The target is the iron-sulfur cluster repair di-iron protein from Bacillales.

Target sequence: MSQLTEETWVADIVKEVPKTSDLFRKLRIDFCCGGKISLREAAASRGLHAGELLARVHEVEENQAQHKQMQPSSLEPKELIAYIQNEYHTKLCEELAALTPYITKLTRVHGERYSHLKRVNELYTLLKQKLTIHIQFKESLLFPLIQAFFQDSAFERVDALHFHLSELQEEHQAIVDILQELRLITNGFEPLQEACGTHRLVLKRLEDLEADIYNHILLENCTLVERTRQAQLHS

Starting minibinder sequence: MKELEEKYSNLFLEVFDQLTKNTGLDYENFSEKTKADLKQLHWYFMEGLTYRYMAPDDGELLAQASYYFSKAEELAAELMSR

Here is the predicted structure of the unmutated complex.
Amino acid sequence: MSQLTEETWVADIVKEVPKTSDLFRKLRIDFCCGGKISLREAAASRGLHAGELLARVHEVEENQAQHKQMQPSSLEPKELIAYIQNEYHTKLCEELAALTPYITKLTRVHGERYSHLKRVNELYTLLKQKLTIHIQFKESLLFPLIQAFFQDSAFERVDALHFHLSELQEEHQAIVDILQELRLITNGFEPLQEACGTHRLVLKRLEDLEADIYNHILLENCTLVERTRQAQLHS
Amino acid sequence: MKELEEKYSNLFLEVFDQLTKNTGLDYENFSEKTKADLKQLHWYFMEGLTYRYMAPDDGELLAQASYYFSKAEELAAELMSR
């Protein structure tokens, strides 16, 4: 695929790397209606150094690719928890905060004409709420219990740990159910031919978010949860 | 925020400690009502945290958070008395 350069149009950069929309929005660079200018021209219009802006674009591109390629199965429980927090929980919370205004705008501008977008907004709002609570529960209660279990041979809270591992699986299922409905109502995150740039951006970022959430659940289940269950059986 | 999360964690752990002591059972053998009430307790705290976290300046949302924390404390006390 082509590499992004200072001569690439801002609109094409966002099309190739959707998360650059957050970078451009913060810098007040128009990537939608006025995005048919090069990155160099956009940087100059804001008094920015084009090479530095391109480096930030490449950093965004690299972060998306690396997220999907890590295989942390050899990490000790403490390091695995830190990896999950840093590579999944933090990034998911950042994406939820960044994507929300685009979905709100999409619904406000187009929701009367495309009524299914109101349902997309409802499902996204529910997804955001459940993911936020889910992450906070894991970081404030479940992960500390897991760490204590592996660090303390006199660990006594086995029943609480068992309960919260069971709740984790049910919470994962509820999240998956919302993602499946989102995929259904968006026809596989496929934009209409006449869809505006914001609409296309939202669908692409929702599809990427779905992939990140599935990879997150898979990693937790196959590594941290499985190791904890096996250790409980032998304790 | 961390203070509330710590309070929830400690209360939940106390509930499990007391239920095990009072019944002599482990979690797998708790009644279906007790398991359902533990899930309800979990939900009350999650809702309380959600409202408290969403808008710390909003009196109506803070009242909703207080309601759910109050329900959680009532249910925890009842669970610990079983």

All structures and binding effects described here come from computation, not measurement.

## Variant 1

Provided E5H+L13E is present, the binder's hold on the target is predicted to loosen. In the starting design, our first reference, binder E5 rests against target S140, and binder L13 against target L145 and R157. The variant cannot be placed reliably, so its contacts are unknown. A charge beside the target's leucine may be unfavorable, but either substitution could be responsible. Neither is kept.

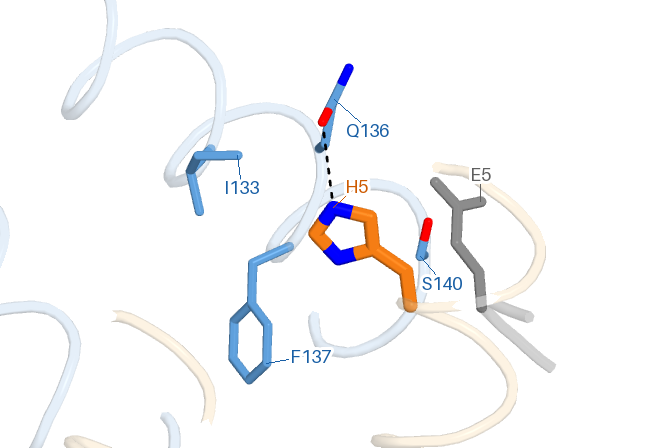
E5H near target I133, Q136, F137 and S140, with the old side chain gray, the new one orange and target residues blue. Each close-up shows one of several predicted models, with close polar atoms joined by dashes; the discussion ignores those that don't recur across predictions.

## Variant 2

The change is K39H, and the predicted effect is a tighter hold. On the binder's second helix, lysine forms a salt bridge with target E170. Histidine instead lies against target E167 and E170 and hydrogen-bonds to E167, so a compact polar ring may suit this acidic patch. This variant becomes the reference.

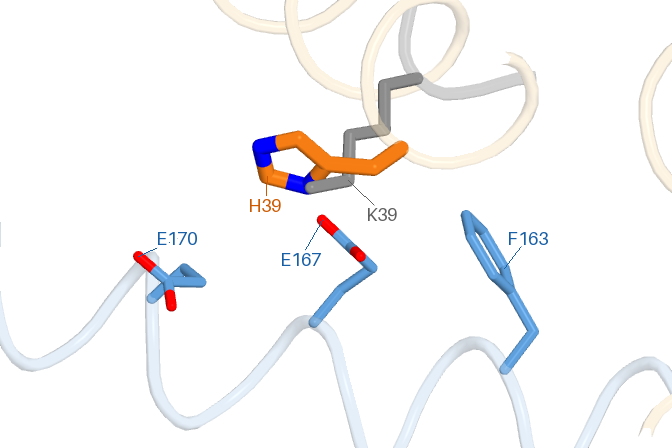
K39H with target F163, E167 and E170.

## Variant 3

With E5F+F45I, the modelled hold tightens greatly. On the first helix, binder E5 meets only target Q136 in the reference, whereas phenylalanine also reaches I133 and F137. On the second, binder F45 has no lasting contact, but isoleucine meets target F137. Nearby, binder S9 gains a hydrogen bond to target S140, and binder L13 reaches target L141.

Covering these nonpolar side chains plausibly explains the gain, though the substitutions' shares cannot be separated. Both are carried forward.

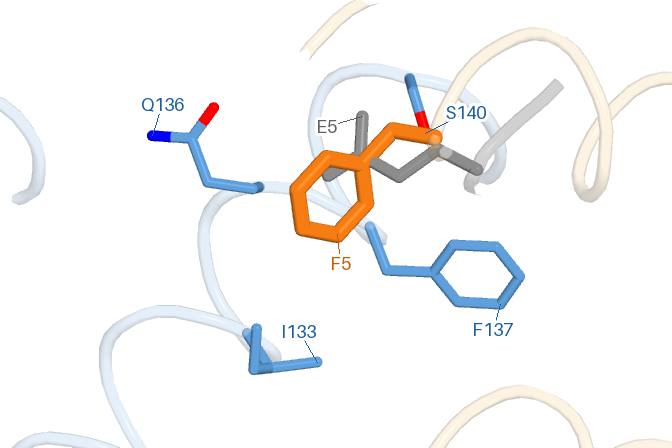
E5F with target I133, Q136, F137 and S140.

## Variant 4

Predicted binding with L25T+M54I holds about steady. Binder loop residue 25 only grazes target D159 as either leucine or threonine, and binder residue 54, on the second helix, keeps its contact with target Q129. Binder T20 gains a hydrogen bond to target D159 without evident benefit. The reference stays.

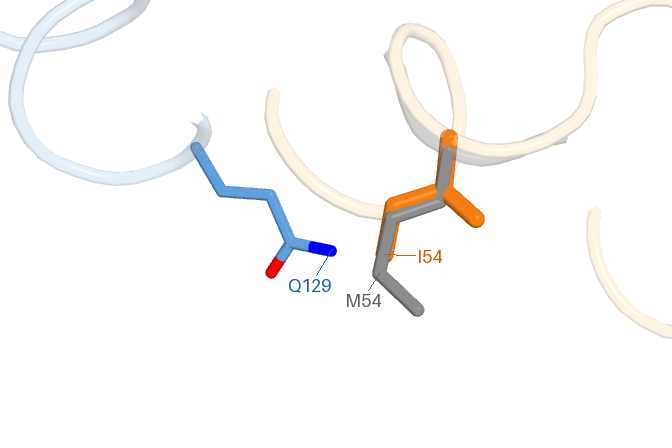
M54I with target Q129.

## Variant 5

H42Y+T50V in the binder is expected to lower affinity for the target. Binder H42, on the second helix, hydrogen-bonds to target E167 and E171. Tyrosine adds contacts with target F137 and H164 but loses the bond to E167. Further along, valine at binder position 50 meets target I133, where threonine meets Q129. The lost hydrogen bond may matter more than the added contact, although neither substitution is isolated. Both are dropped.

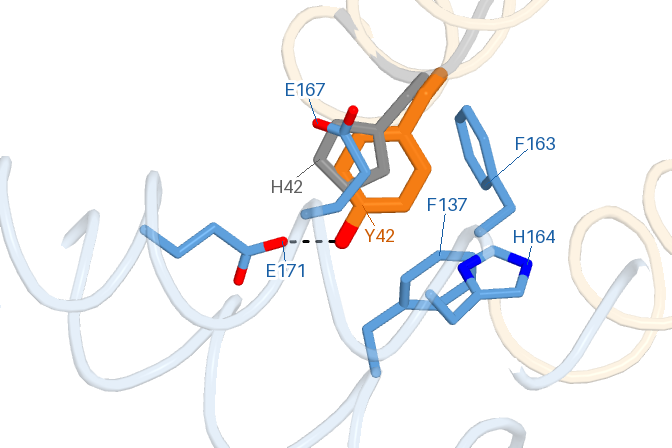
H42Y with target F137, F163, H164, E167 and E171.

## Variant 6

Provided D26P is the only change, the computed hold stays about the same. This binder loop position just brushes target D159 before and after. Proline removes a negative charge and restricts the backbone, which the loop appears to tolerate. The reference is unchanged.

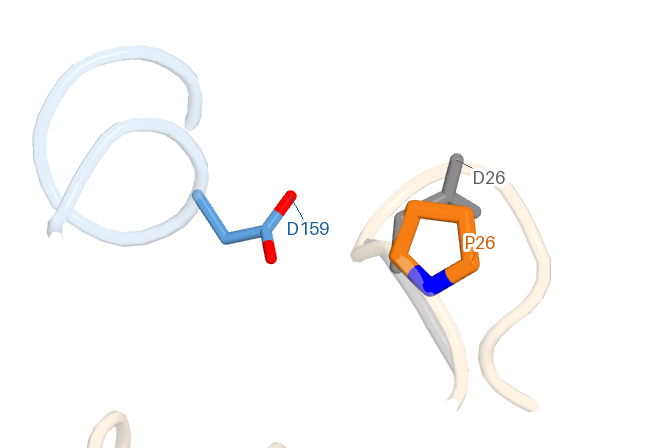
D26P with target D159.

## Variant 7

The change is D17E+Y53Q, and the predicted hold is neither clearly tighter nor looser. Binder D17, on the first helix, forms a salt bridge with target R157 that the longer glutamate does not maintain. On the second helix, glutamine at binder position 53 keeps tyrosine's contacts with target T132 and I133 but loses Q129, while binder L49 leaves target F137. These losses do not explain the level result. Neither substitution is kept.

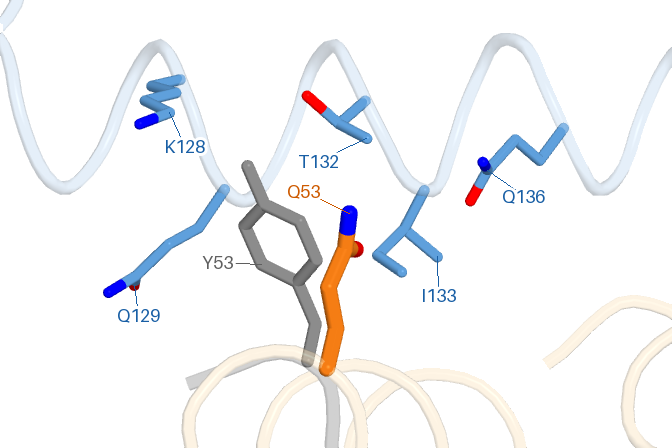
Y53Q with target K128, Q129, T132, I133 and Q136.

## Variant 8

With S9Y+Y27E, the modelled hold loosens sharply. Tyrosine at binder position 9 touches target F137, L141 and H164 but gives up serine's hydrogen bond to S140. In the loop, binder Y27 lies across target D159, H162 and F163 and makes a backbone hydrogen bond to D159. Glutamate bonds to target H162 instead and loses F163.

Crowding at position 9, or repulsion between the new glutamate and target D159, could each contribute. The reference stays.

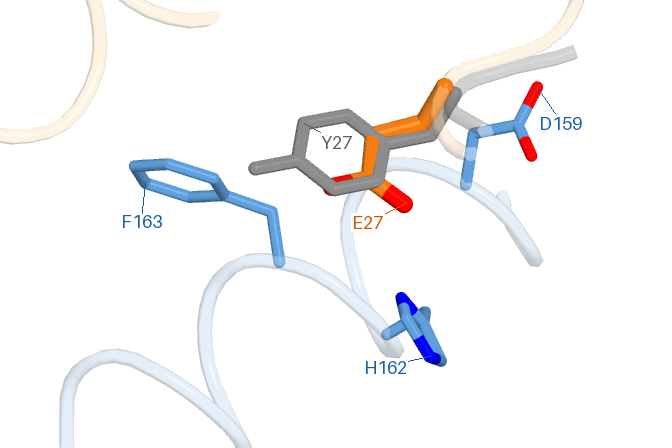
Y27E with target D159, H162 and F163.

## Variant 9

Predicted binding with D17N+D26P worsens greatly. Asparagine resembles aspartate in size but is neutral, and the salt bridge to target R157 disappears. Binder H42 also loses its hydrogen bond to target E167. The proline still only skims target D159 and makes little difference alone, so D17N is the likely cause. The pair is dropped.

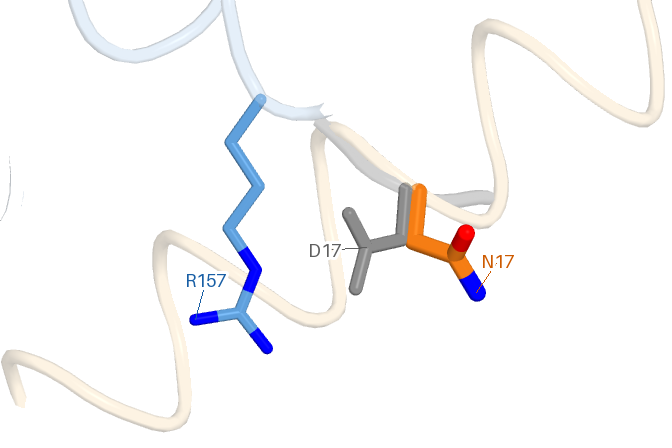
D17N with target R157.

## Variant 10

D17K in the binder is expected to lower affinity severely, and it is not kept. Lysine loses the salt bridge and brings a positive charge near target R157, while binder H42 again loses its bond to target E167. Glutamate also loses the bridge in variant 7, yet that pair is tolerated. Negative charge at binder position 17 may therefore matter more than a fixed salt bridge.

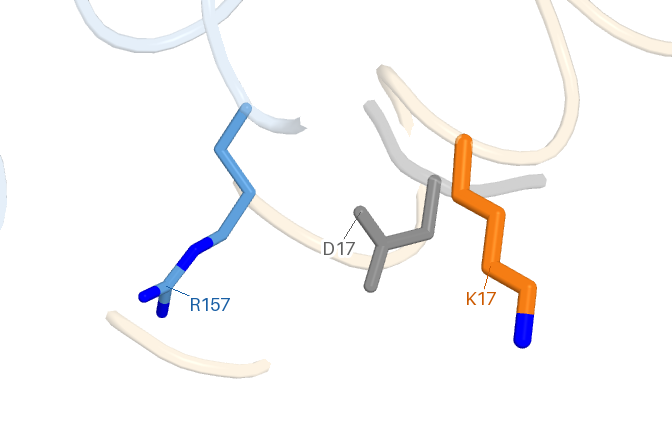
D17K with target R157.

## Variant 11

Provided F5R+L13I is present, the hold is predicted to loosen greatly. In the reference, binder F5 covers target I133, Q136 and F137, and binder L13 meets target L141, L145 and R157. No reliable bound arrangement emerges for the variant. Arginine probably suits the largely nonpolar patch poorly, and isoleucine's different branching may also disturb the fit. Both are discarded.

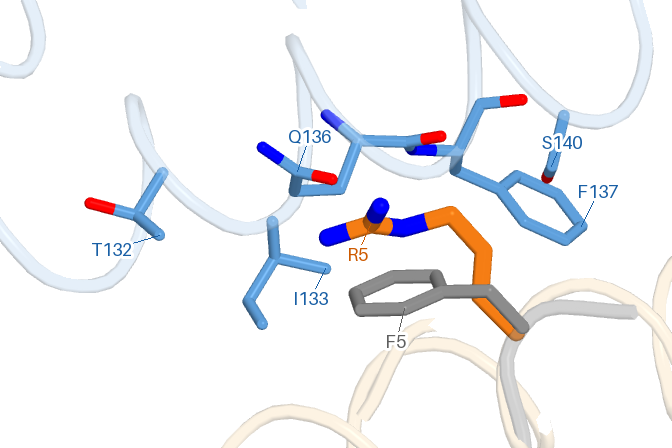
F5R, with the variant laid onto the earlier design's pose, beside target T132, I133, Q136, F137 and S140.

## Variant 12

The change is T20R+H39K, and the computed effect is a tighter hold. Binder T20, on the first helix, hardly reaches target D159, whereas arginine forms a salt bridge with it. The restored binder K39 stays against target F163 and replaces histidine's hydrogen bond with salt bridges to target E167 and E170. Binder H42 loses its bond to E167.

Added positive charge plausibly complements this acidic surface. However, histidine outperforms lysine in variant 2, so the reversal may not help by itself. Both substitutions enter the reference.

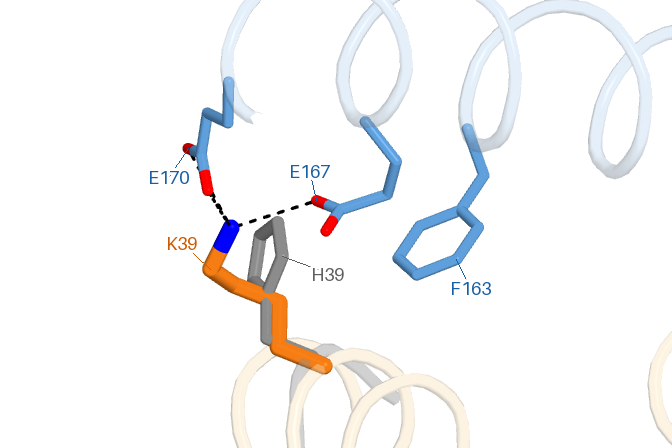
H39K with target F163, E167 and E170.

## Variant 13

With D17E+H42Y, the predicted hold loosens. Glutamate again fails to keep the bridge to target R157, and binder R20 loses its bridge to target D159. Tyrosine retains the hydrogen bond to target E171 and adds F137 and H164, but leaves E167. Both variants containing H42Y fare worse, which suggests that histidine fits better here without proving it. The reference stays.

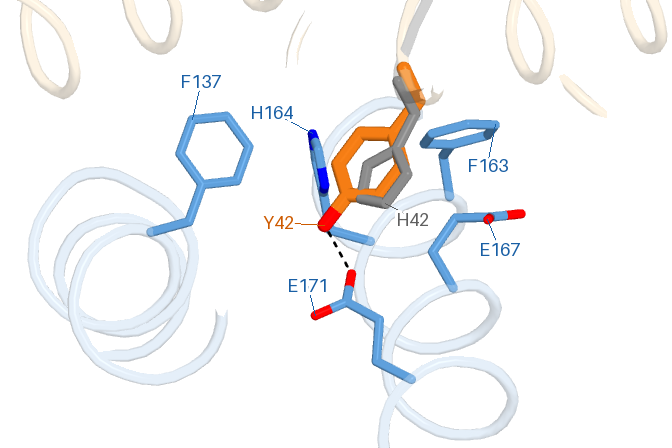
H42Y with target F137, F163, H164, E167 and E171.

## Variant 14

Modelled binding with F12L+Y27H holds roughly level. Binder F12, on the first helix, sits against target F163 and H164; leucine keeps H164 and trades F163 for F137. Histidine at binder position 27 stays on target D159 and H162 but loses F163 and the backbone hydrogen bond. A new salt bridge from binder R20 to target E156 may compensate. Neither substitution is carried forward.

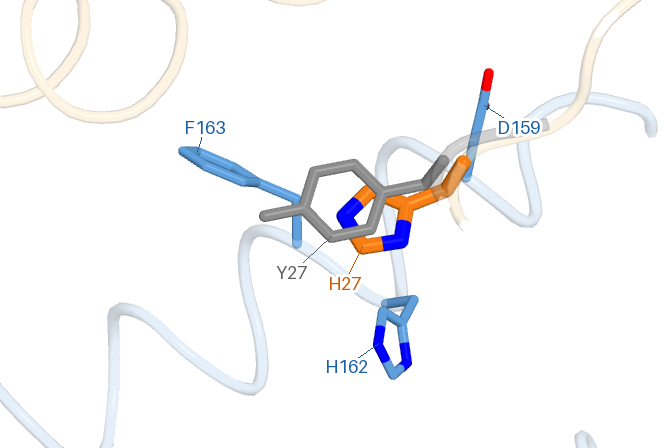
Y27H with target D159, H162 and F163.

## Variant 15

F12V+Y27Q in the binder is expected to leave affinity about intact. The small valine only brushes target L141 and H164. Glutamine keeps tyrosine's target partners, D159, H162 and F163, and hydrogen-bonds to the backbone of F163. Binder R20 switches its salt bridge from target D159 to E156. Neither aromatic ring seems essential in this combination, but the reference stays.

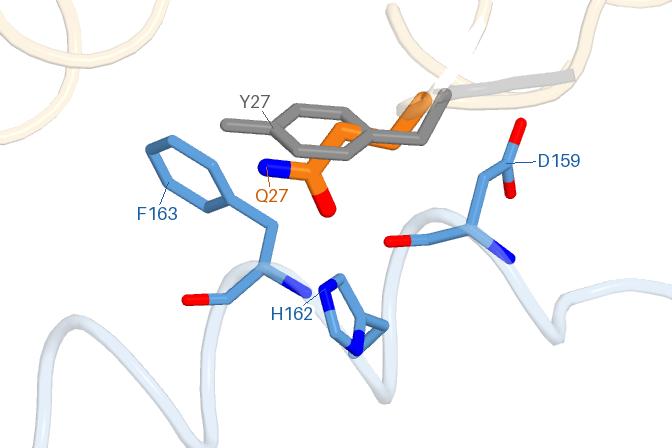
Y27Q with target D159, H162 and F163.

## Variant 16

Provided F12M+D26P is present, the hold is predicted to tighten. Methionine keeps phenylalanine's contacts with target F163 and H164 and adds L141, perhaps because its flexible chain follows the surface more closely. Proline remains at the fringe of target D159. Since D26P alone changes little in an earlier reference, F12M is the likelier contributor, though a joint effect is possible. Both are kept.

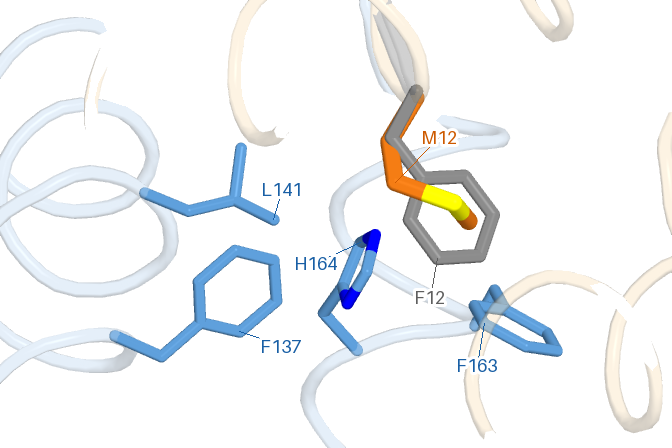
F12M with target F137, L141, F163 and H164.

## What the predictions favor

Variant 16 is the best design overall, with predicted binding far better than that of the start. It carries E5F+F12M+T20R+D26P+F45I, and position 39 is back to its original lysine.

Final sequence: MKELFEKYSNLMLEVFDQLRKNTGLPYENFSEKTKADLKQLHWYIMEGLTYRYMAPDDGELLAQASYYFSKAEELAAELMSR

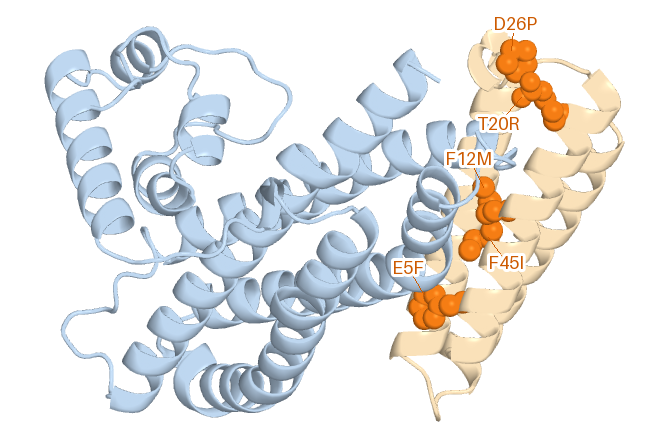
The whole final complex, with the target pale blue, the binder pale orange and side chains that differ from the start as orange spheres.

The predictions favor nonpolar cover for target I133, F137, L141, L145 and F163. Binder F5, I45, M46 and L49 gather around the first two, flexible M12 and L13 meet the leucines, and F16 and L38 lie against target F163. Binder F16, L38, M46 and L49 are never varied, so their roles rest on contacts alone.

Around this core, they favor complementary polar groups: a negative charge at binder position 17 near target R157, arginine at 20 facing target D159, lysine or histidine at 39 beside target E167 and E170, and histidine at 42 bonding to target E167 and E171. The best design also keeps a small serine at 9 and tyrosine at 27, where histidine and glutamine are tolerated in the pairs tried.

The clearest thing to avoid is removing or reversing the negative charge at binder position 17. Paired substitutions also argue, less directly, against charged side chains at binder positions 5 and 13, glutamate at 27, and bulky tyrosine at 9 or 42.